# Mutating a nanobody against a GYD domain-containing protein

The target was a GYD domain-containing protein: MTTYVLLLNWTELGIRNVRESPKRLDAARRQLEEMGGSFKDFYLTMGEHDMVAICEAPDDAVAARFAITLGMNGNVRTRTLKAFPEAAYRELIGTL

Starting nanobody (numbered sequentially along the chain): QVQLVESGGGLVQAGGSLRLSCAASGFTYTIRPMRWYRQAPGKEREWVAAIRVDDDSTYYADSVKGRFTISRDNAKNTVYLQMNSLKPEDTAVYYCNVLEQDRSYRTTDYWGQGTQVTVSA

Here is the predicted structure of the unmutated complex.
């Protein structure tokens, strides 16, 4: 399982229909779970991004397909960061 | 306390069948999907199959479609993986996984200890 940080912004369509955003999140959560991943945390954010989600997926291909499929719905644009949780971060640094 | 106990692993010849079981207990909150993963030596753990507990819908990785069937027992939180037409490439430790969602919408993965499946040529 690999960790990803999704940085999300509503499109014009997404913000116009923002009252449906929680239902869209529920559907997205379900879809990622059906692909072997999961949402770990989700935040509505203020600033440069509208939402941030912490996700896990089996591999990069699954994460990419999920992000693309999510974007295809037309409500959000995503930027995806491959992330190393603290234990993995400490192990990585310790090998230098 | 959440407990996941896998069983049913073993040695089998190519073309054979095995049925894995996972008994799950101790959940306080909403169970989302129940899932099977596997990990071969030197490889990353990979997702195999999922079943949703609300409607029993099933989902499979492409590598196992048509050969593996996930199911569960309605009376108990037990999930099964029927593995048919086994290939040497299916050799791995198989892990049961359950996602639990709490009232704050956070999810926790629970993992079993794993059961070894070995498929000989």
């Amino acid at each position: 399982m690999t960790t990803y940080v999704l940085l999300l912004n509503w499109t014009e369509l997404g913000i116009r229909n923002v009252r449906e955003s929680p239902k869209r999140l529920d559907a997205a959560r379900r879809q990622l779970e059906e692909m072997g991943g999961s949402f770990k945390d989700f935040y509505l954010t203020m600033g440069e991004h509208d939402m941030v989600a912490i996700c896990e997926a089996p591999d990069d291909a699954v994460a990419a397909r999920f992000a693309i499929t999510l974007g295809m719905n037309g409500n959000v644009r995503t930027r995806t960061l491959k992330a190393f949780p603290e234990a993995a971060y400490r192990e990585l640094i310790g090998t230098l | 306390q959440v407990q996941l106990v896998e069983s049913g692993g073993g040695l089998v010849q190519a073309g054979g069948s095995l049925r894995l079981s996972c008994a799950a207990s101790g959940f306080t909150y909403t169970i989302r999907p129940m899932r099977w993963y596997r990990q071969a030596p030197g490889k990353e753990r990979e997702w195999v199959a999922a079943i949703r507990v609300d409607d029993d819908s099933t989902y499979y990785a492409d590598s196992v479609k048509g050969r593996f069937t996930i199911s569960r027992d309605n009376a108990k939180n037990t999930v099964y993986l029927q593995m048919n037409s086994l290939k040497p490439e299916d050799t791995a430790v198989y892990y049961c996984n359950v996602l639990e969602q709490d009232r704050s919408y956070r999810t926790t993965d629970y993992w079993g200890q794993g059961t070894q499946v070995t498929v000989s040529a």

All structures here were generated by a model, and their binding effects were predicted, not measured.

## Candidate 1: R106M

R106M, in the nanobody's CDR3, was predicted to bind much more weakly than the starting design, which remained the incumbent. Arg106 had only grazed the target's Lys40 and Asp41, yet with methionine the nanobody could not be placed reliably. Methionine is long but uncharged, so the loss may reflect a missing attraction to Asp41.

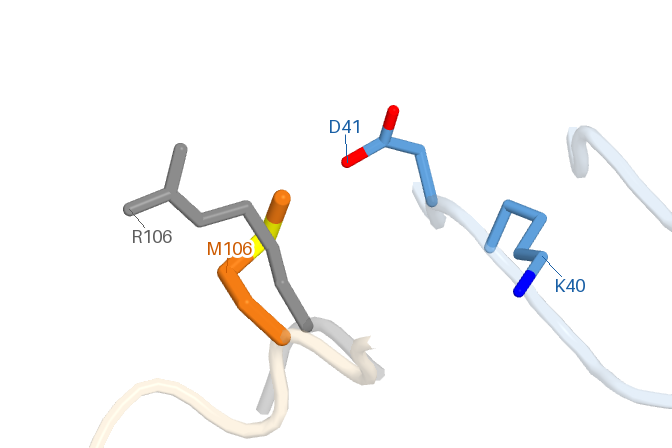
R106M laid onto the incumbent's pose, with the old side chain in gray, the new one in orange, and target Lys40 and Asp41 in blue. Only one of the repeated predictions is pictured each time, with dashes for its possible hydrogen bonds; some don't hold up in repeat predictions, and the text doesn't count them.

## Candidate 2: R106Y

R106Y underperformed the incumbent by a wide margin in silico. Arginine's light contact with target Lys40 and Asp41 gave way to an uncertain binding mode. Neither a flexible hydrophobic chain nor an aromatic ring could stand in for it, which suggested that the positive charge mattered.

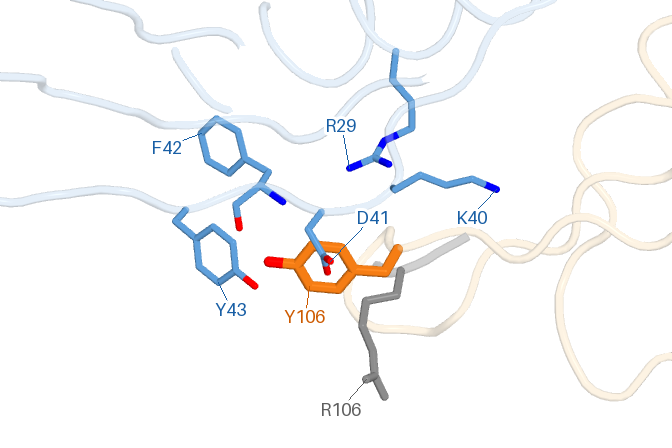
R106Y overlaid on the incumbent's pose, with target Arg29, Lys40, Asp41, Phe42 and Tyr43.

## Candidate 3: T108D

The CDR3 mutation T108D was expected to reduce affinity sharply. Thr108 had been in marginal contact with target Lys40. An aspartate could in principle pair with that lysine, but no dependable complex emerged. The nanobody's Asp109 already formed a salt bridge with Lys40 and lay close to target Glu56, so another carboxylate may have concentrated too much negative charge there.

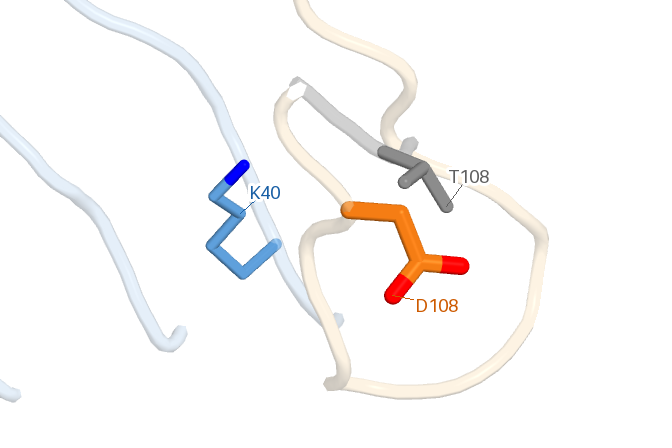
T108D superimposed on the incumbent's pose, with target Lys40.

## Candidate 4: D54E

D54E, in CDR2, was predicted to destabilize the complex severely. Asp54 had formed a salt bridge with Arg30 on the target's helix, whereas the glutamate variant had no well-defined placement. The charge was unchanged and the side chain just one methylene longer, so this site probably depended on reach and geometry as well as charge.

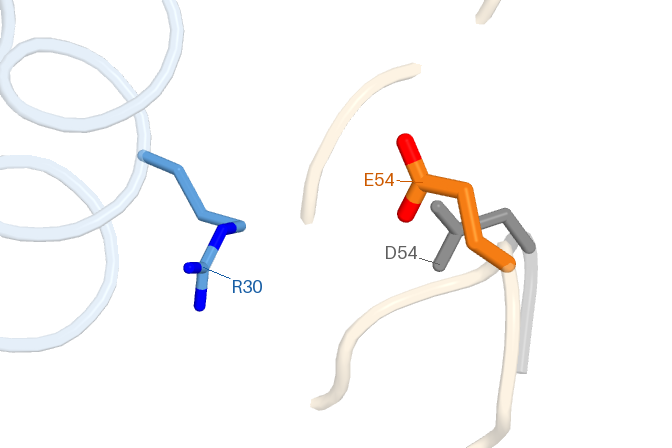
D54E shown with target Arg30.

## Candidate 5: R35W

With R35W in CDR1, predicted binding was far weaker. Arg35 had hydrogen-bonded to the backbone of target Glu33 and Gly37, and the tryptophan model was too uncertain to assign contacts. A rigid indole with a single NH would be unlikely to reproduce the way a guanidinium group bridges backbone carbonyls.

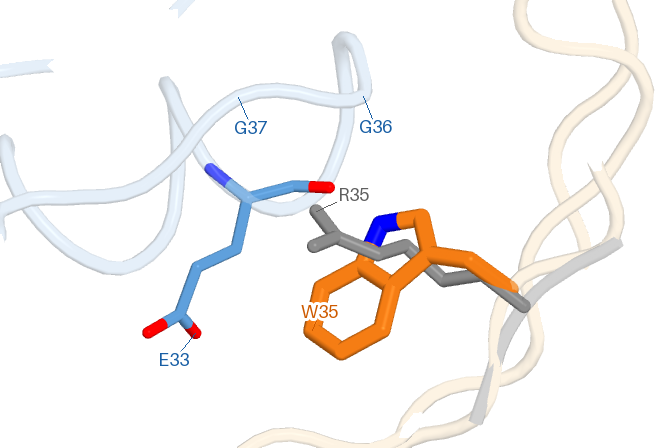
R35W laid onto the incumbent's pose, with target Glu33, Gly36 and Gly37.

## Candidate 6: Y105F

The CDR3 variant Y105F was expected to be a weaker binder, though the drop was smaller than the preceding ones. Tyr105 had only brushed target Arg29, but removing its hydroxyl left the nanobody's position in doubt. A polar ring tip may suit this charged neighborhood, although such a faint contact did not really explain the loss.

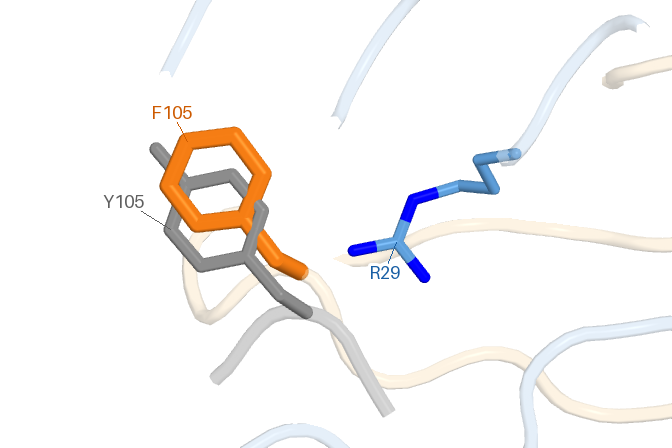
Y105F shown with target Arg29.

## Candidate 7: R35K

R35K heavily underperformed the incumbent in silico. Where arginine had bonded to the backbone of target Glu33 and Gly37, lysine gave no trustworthy arrangement. Positive charge alone was apparently insufficient. Lysine is shorter and carries its donor hydrogens on one nitrogen, while arginine spreads them across a broad, flat group.

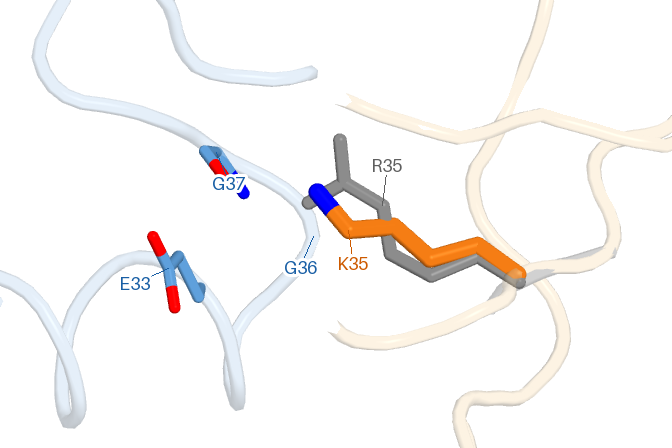
R35K overlaid on the incumbent's pose, with target Glu33, Gly36 and Gly37.

## Candidate 8: R32Y

R32Y, in CDR1, was expected to reduce affinity greatly. Arg32 had rested against target Arg29 and Glu33 and formed a salt bridge with the latter. The tyrosine variant could not be positioned with confidence. Its ring offered packing surface but no charge, so losing the ion pair was a likely cause.

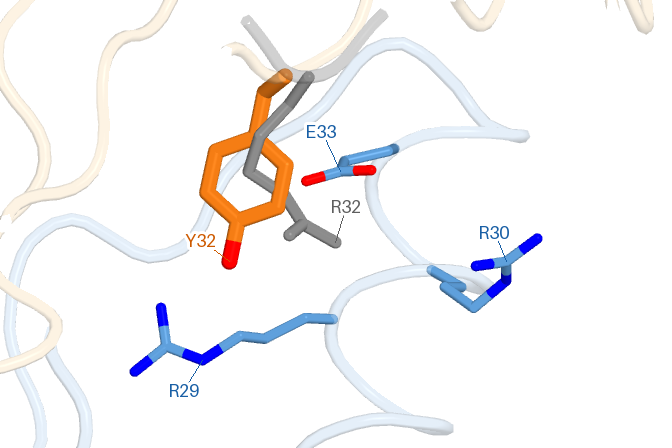
R32Y shown with target Arg29, Arg30 and Glu33.

## Candidate 9: R35S

Predicted binding was much weaker for R35S. No reliable interface was modelled, and serine was presumably too short to reach the backbone of target Glu33 and Gly37 as arginine had. Bulky, cationic and small replacements had now all fared poorly, pointing to a need for arginine's combination of length and hydrogen-bond donors.

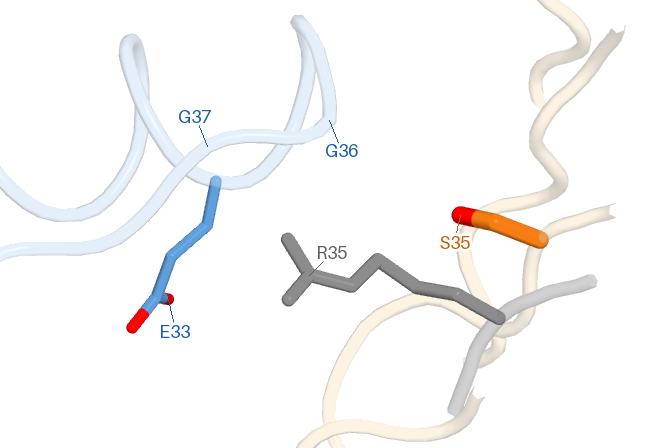
R35S shown with target Glu33, Gly36 and Gly37.

## Candidate 10: P33T

P33T, in CDR1, left predicted binding essentially unchanged and was not carried forward. The nanobody's Pro33 had sat against target Glu33, which threonine only skimmed. Elsewhere, the nanobody's Arg35 lost its hydrogen bond to the backbone of Glu33, and its Arg52 lost a salt bridge with target Glu34. The contacts did not reveal what offset those losses.

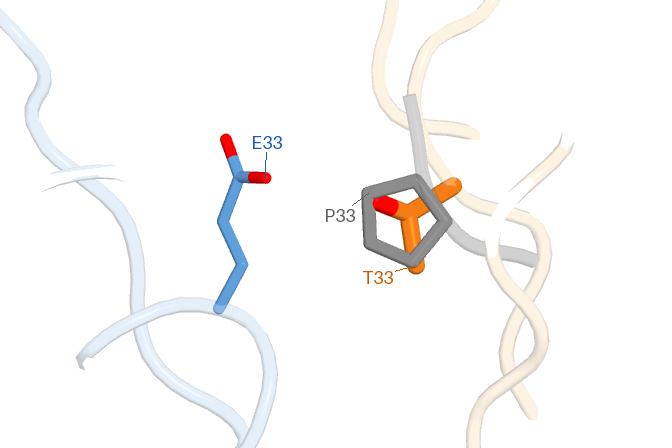
P33T shown with target Glu33.

## Candidate 11: T107S

T107S, in CDR3, was predicted to stabilize the complex, and this variant became the incumbent. Serine kept the hydrogen bond that threonine had made to the backbone of Phe39, in a target strand. Meanwhile, the nanobody's Arg35 gained packing against target Gly36, and its Arg32 stopped packing against target Arg29. Dropping the methyl group while keeping the hydroxyl may have let the nanobody settle a little differently.

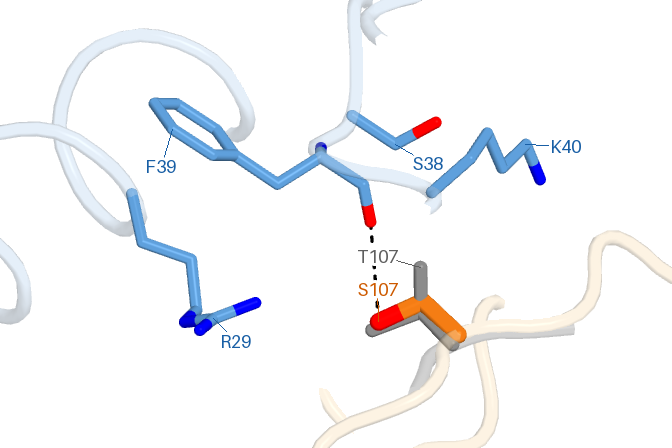
T107S shown with target Arg29, Ser38, Phe39 and Lys40.

## Candidate 12: R32E

Added to the T107S incumbent, R32E was expected to give a far weaker binder. Arg32 had lain near the like-charged target Arg29 while contacting target Glu33 and forming a salt bridge with it. Glutamate produced no convincing complex. Any attraction to Arg29 was probably outweighed by repulsion from Glu33, and as with tyrosine, the original ion pair was no longer possible.

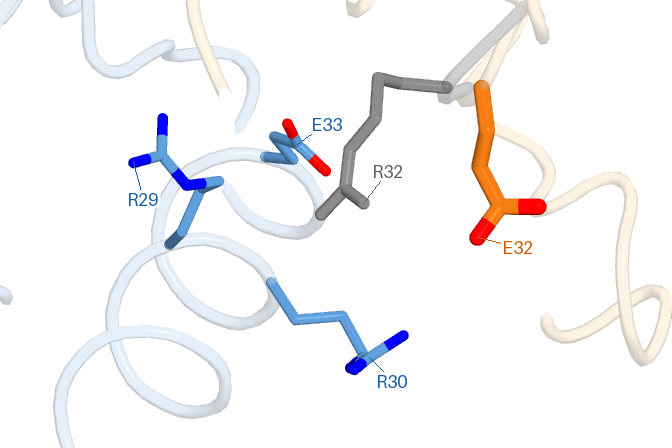
R32E shown with target Arg29, Arg30 and Glu33.

## Candidate 13: R106Y

R106Y, this time alongside T107S, was predicted to destabilize the complex markedly. In this incumbent, Arg106 formed a salt bridge with target Asp41, while the tyrosine variant again lacked a dependable placement. That bridge strengthened the inference that both methionine and tyrosine had removed a useful charge.

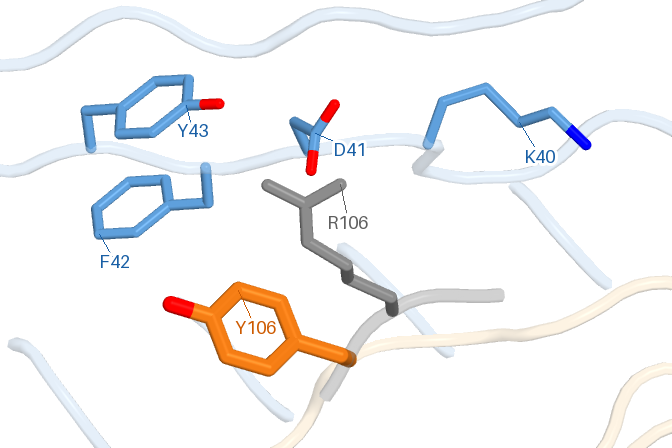
R106Y shown with target Lys40, Asp41, Phe42 and Tyr43.

## Candidate 14: R52D

The CDR2 mutation R52D badly underperformed the incumbent in silico. Arg52 had leaned against target Arg30 despite their like charges and, in this background, formed a salt bridge with target Glu33. Aspartate left the binding mode unresolved. Although it might have complemented Arg30, it probably sacrificed the long side chain's packing and brought negative charge toward the helix's glutamates.

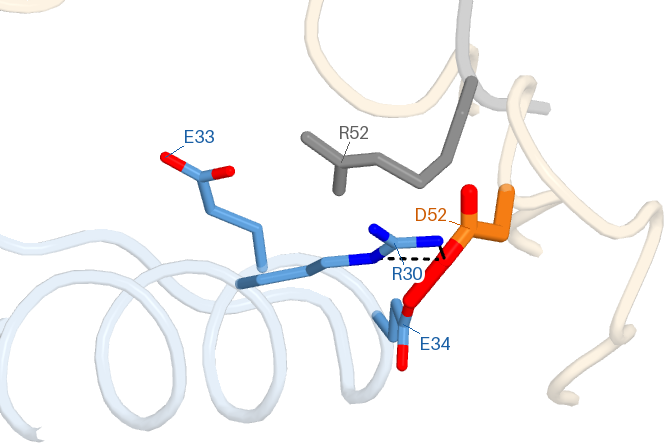
R52D shown with target Arg30, Glu33 and Glu34.

## Candidate 15: P33V

P33V was expected to enhance affinity greatly, and it joined T107S in the incumbent. Valine made only glancing contact with target Glu33, where proline had packed more closely, and the nanobody's framework Trp47 lost its packing against target Glu34. These contacts did not explain the gain.

Valine may have favored a CDR1 shape that better presented the neighboring Arg32 and Arg35. Similarly shaped threonine had made no difference, so a nonpolar side chain could matter. However, threonine was tested without T107S, which made the comparison imperfect.

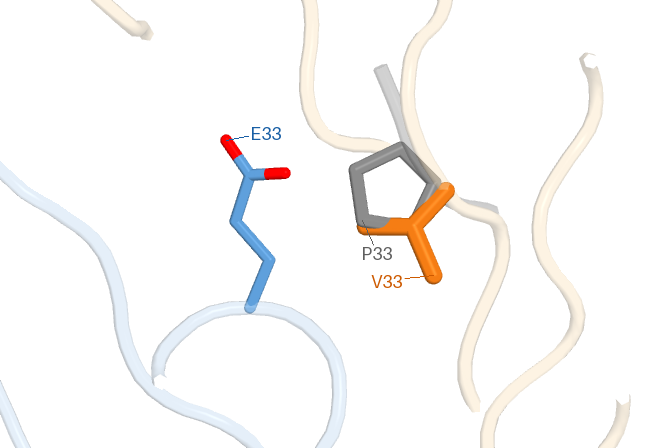
P33V shown with target Glu33.

## Candidate 16: R35K

With R35K added to the P33V and T107S incumbent, predicted binding was far weaker, and the mutation was dropped. Arg35 had hydrogen-bonded to the backbone of target Glu33 and Gly37 and nestled against Gly36. Lysine again gave no reliable placement, suggesting that gains elsewhere had not relaxed the need for a guanidinium group.

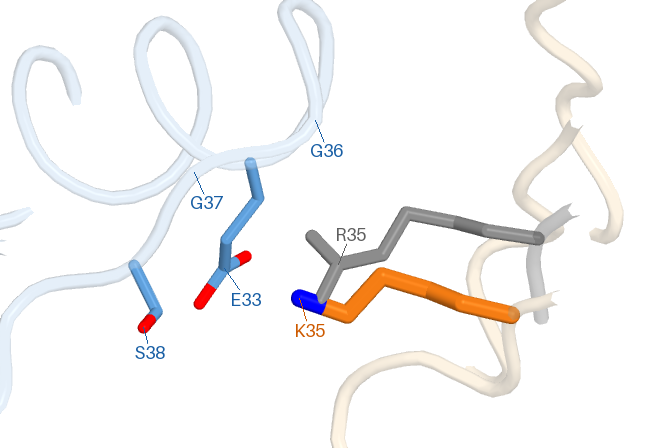
R35K shown with target Glu33, Gly36, Gly37 and Ser38.

## The resulting design: P33V and T107S

The best design overall carried P33V and T107S. Its interface was modelled with confidence, and it was expected to be a much stronger binder than the starting nanobody.

Final sequence: QVQLVESGGGLVQAGGSLRLSCAASGFTYTIRVMRWYRQAPGKEREWVAAIRVDDDSTYYADSVKGRFTISRDNAKNTVYLQMNSLKPEDTAVYYCNVLEQDRSYRSTDYWGQGTQVTVSA

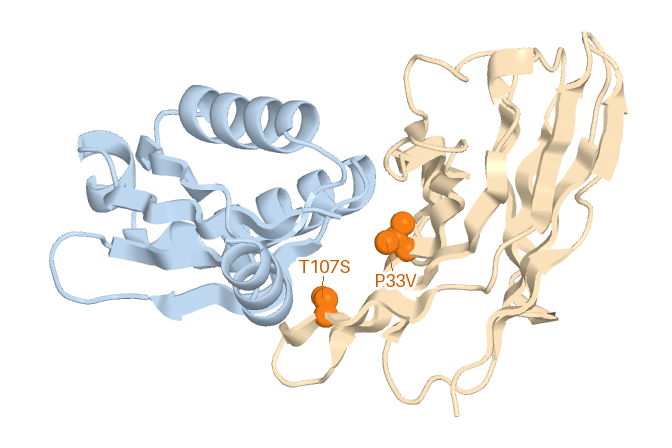
The whole final complex, with the target in pale blue, the nanobody in pale orange, and the P33V and T107S side chains as orange spheres.

## What this target wants from a binder

The predictions favored a binder that matched the charges along the target's helix and strand and gripped the backbone of the glycine loop between them. At the helix, the nanobody's Arg32 paired with target Glu33, its Arg52 with Glu33 and Glu34, and its Asp54 and Asp55 with Arg30. At the strand, its Arg106 paired with target Asp41 and its Asp109 with Lys40. At the loop, nanobody position 35 called specifically for arginine.

The nanobody's Tyr37 and Trp47 also covered target Gly36, its Tyr59 hydrogen-bonded to Glu34, and its Leu99 lay against Glu33 and Ser38. Like Asp55 and Asp109, these were never mutated, so their preferences remained untested.

The predicted gains came from modest changes beside the nanobody's key arginines: valine at 33 and serine at 107, although neither was a prominent contact in the final model. The predictions disfavored removing or reversing the positive charges at 32, 52 and 106, adding an acid at 108, and deleting the Tyr105 hydroxyl. Even the charge-preserving R35K and D54E were heavily penalized, so the favored side chains appeared to need the appropriate length and shape as well as charge.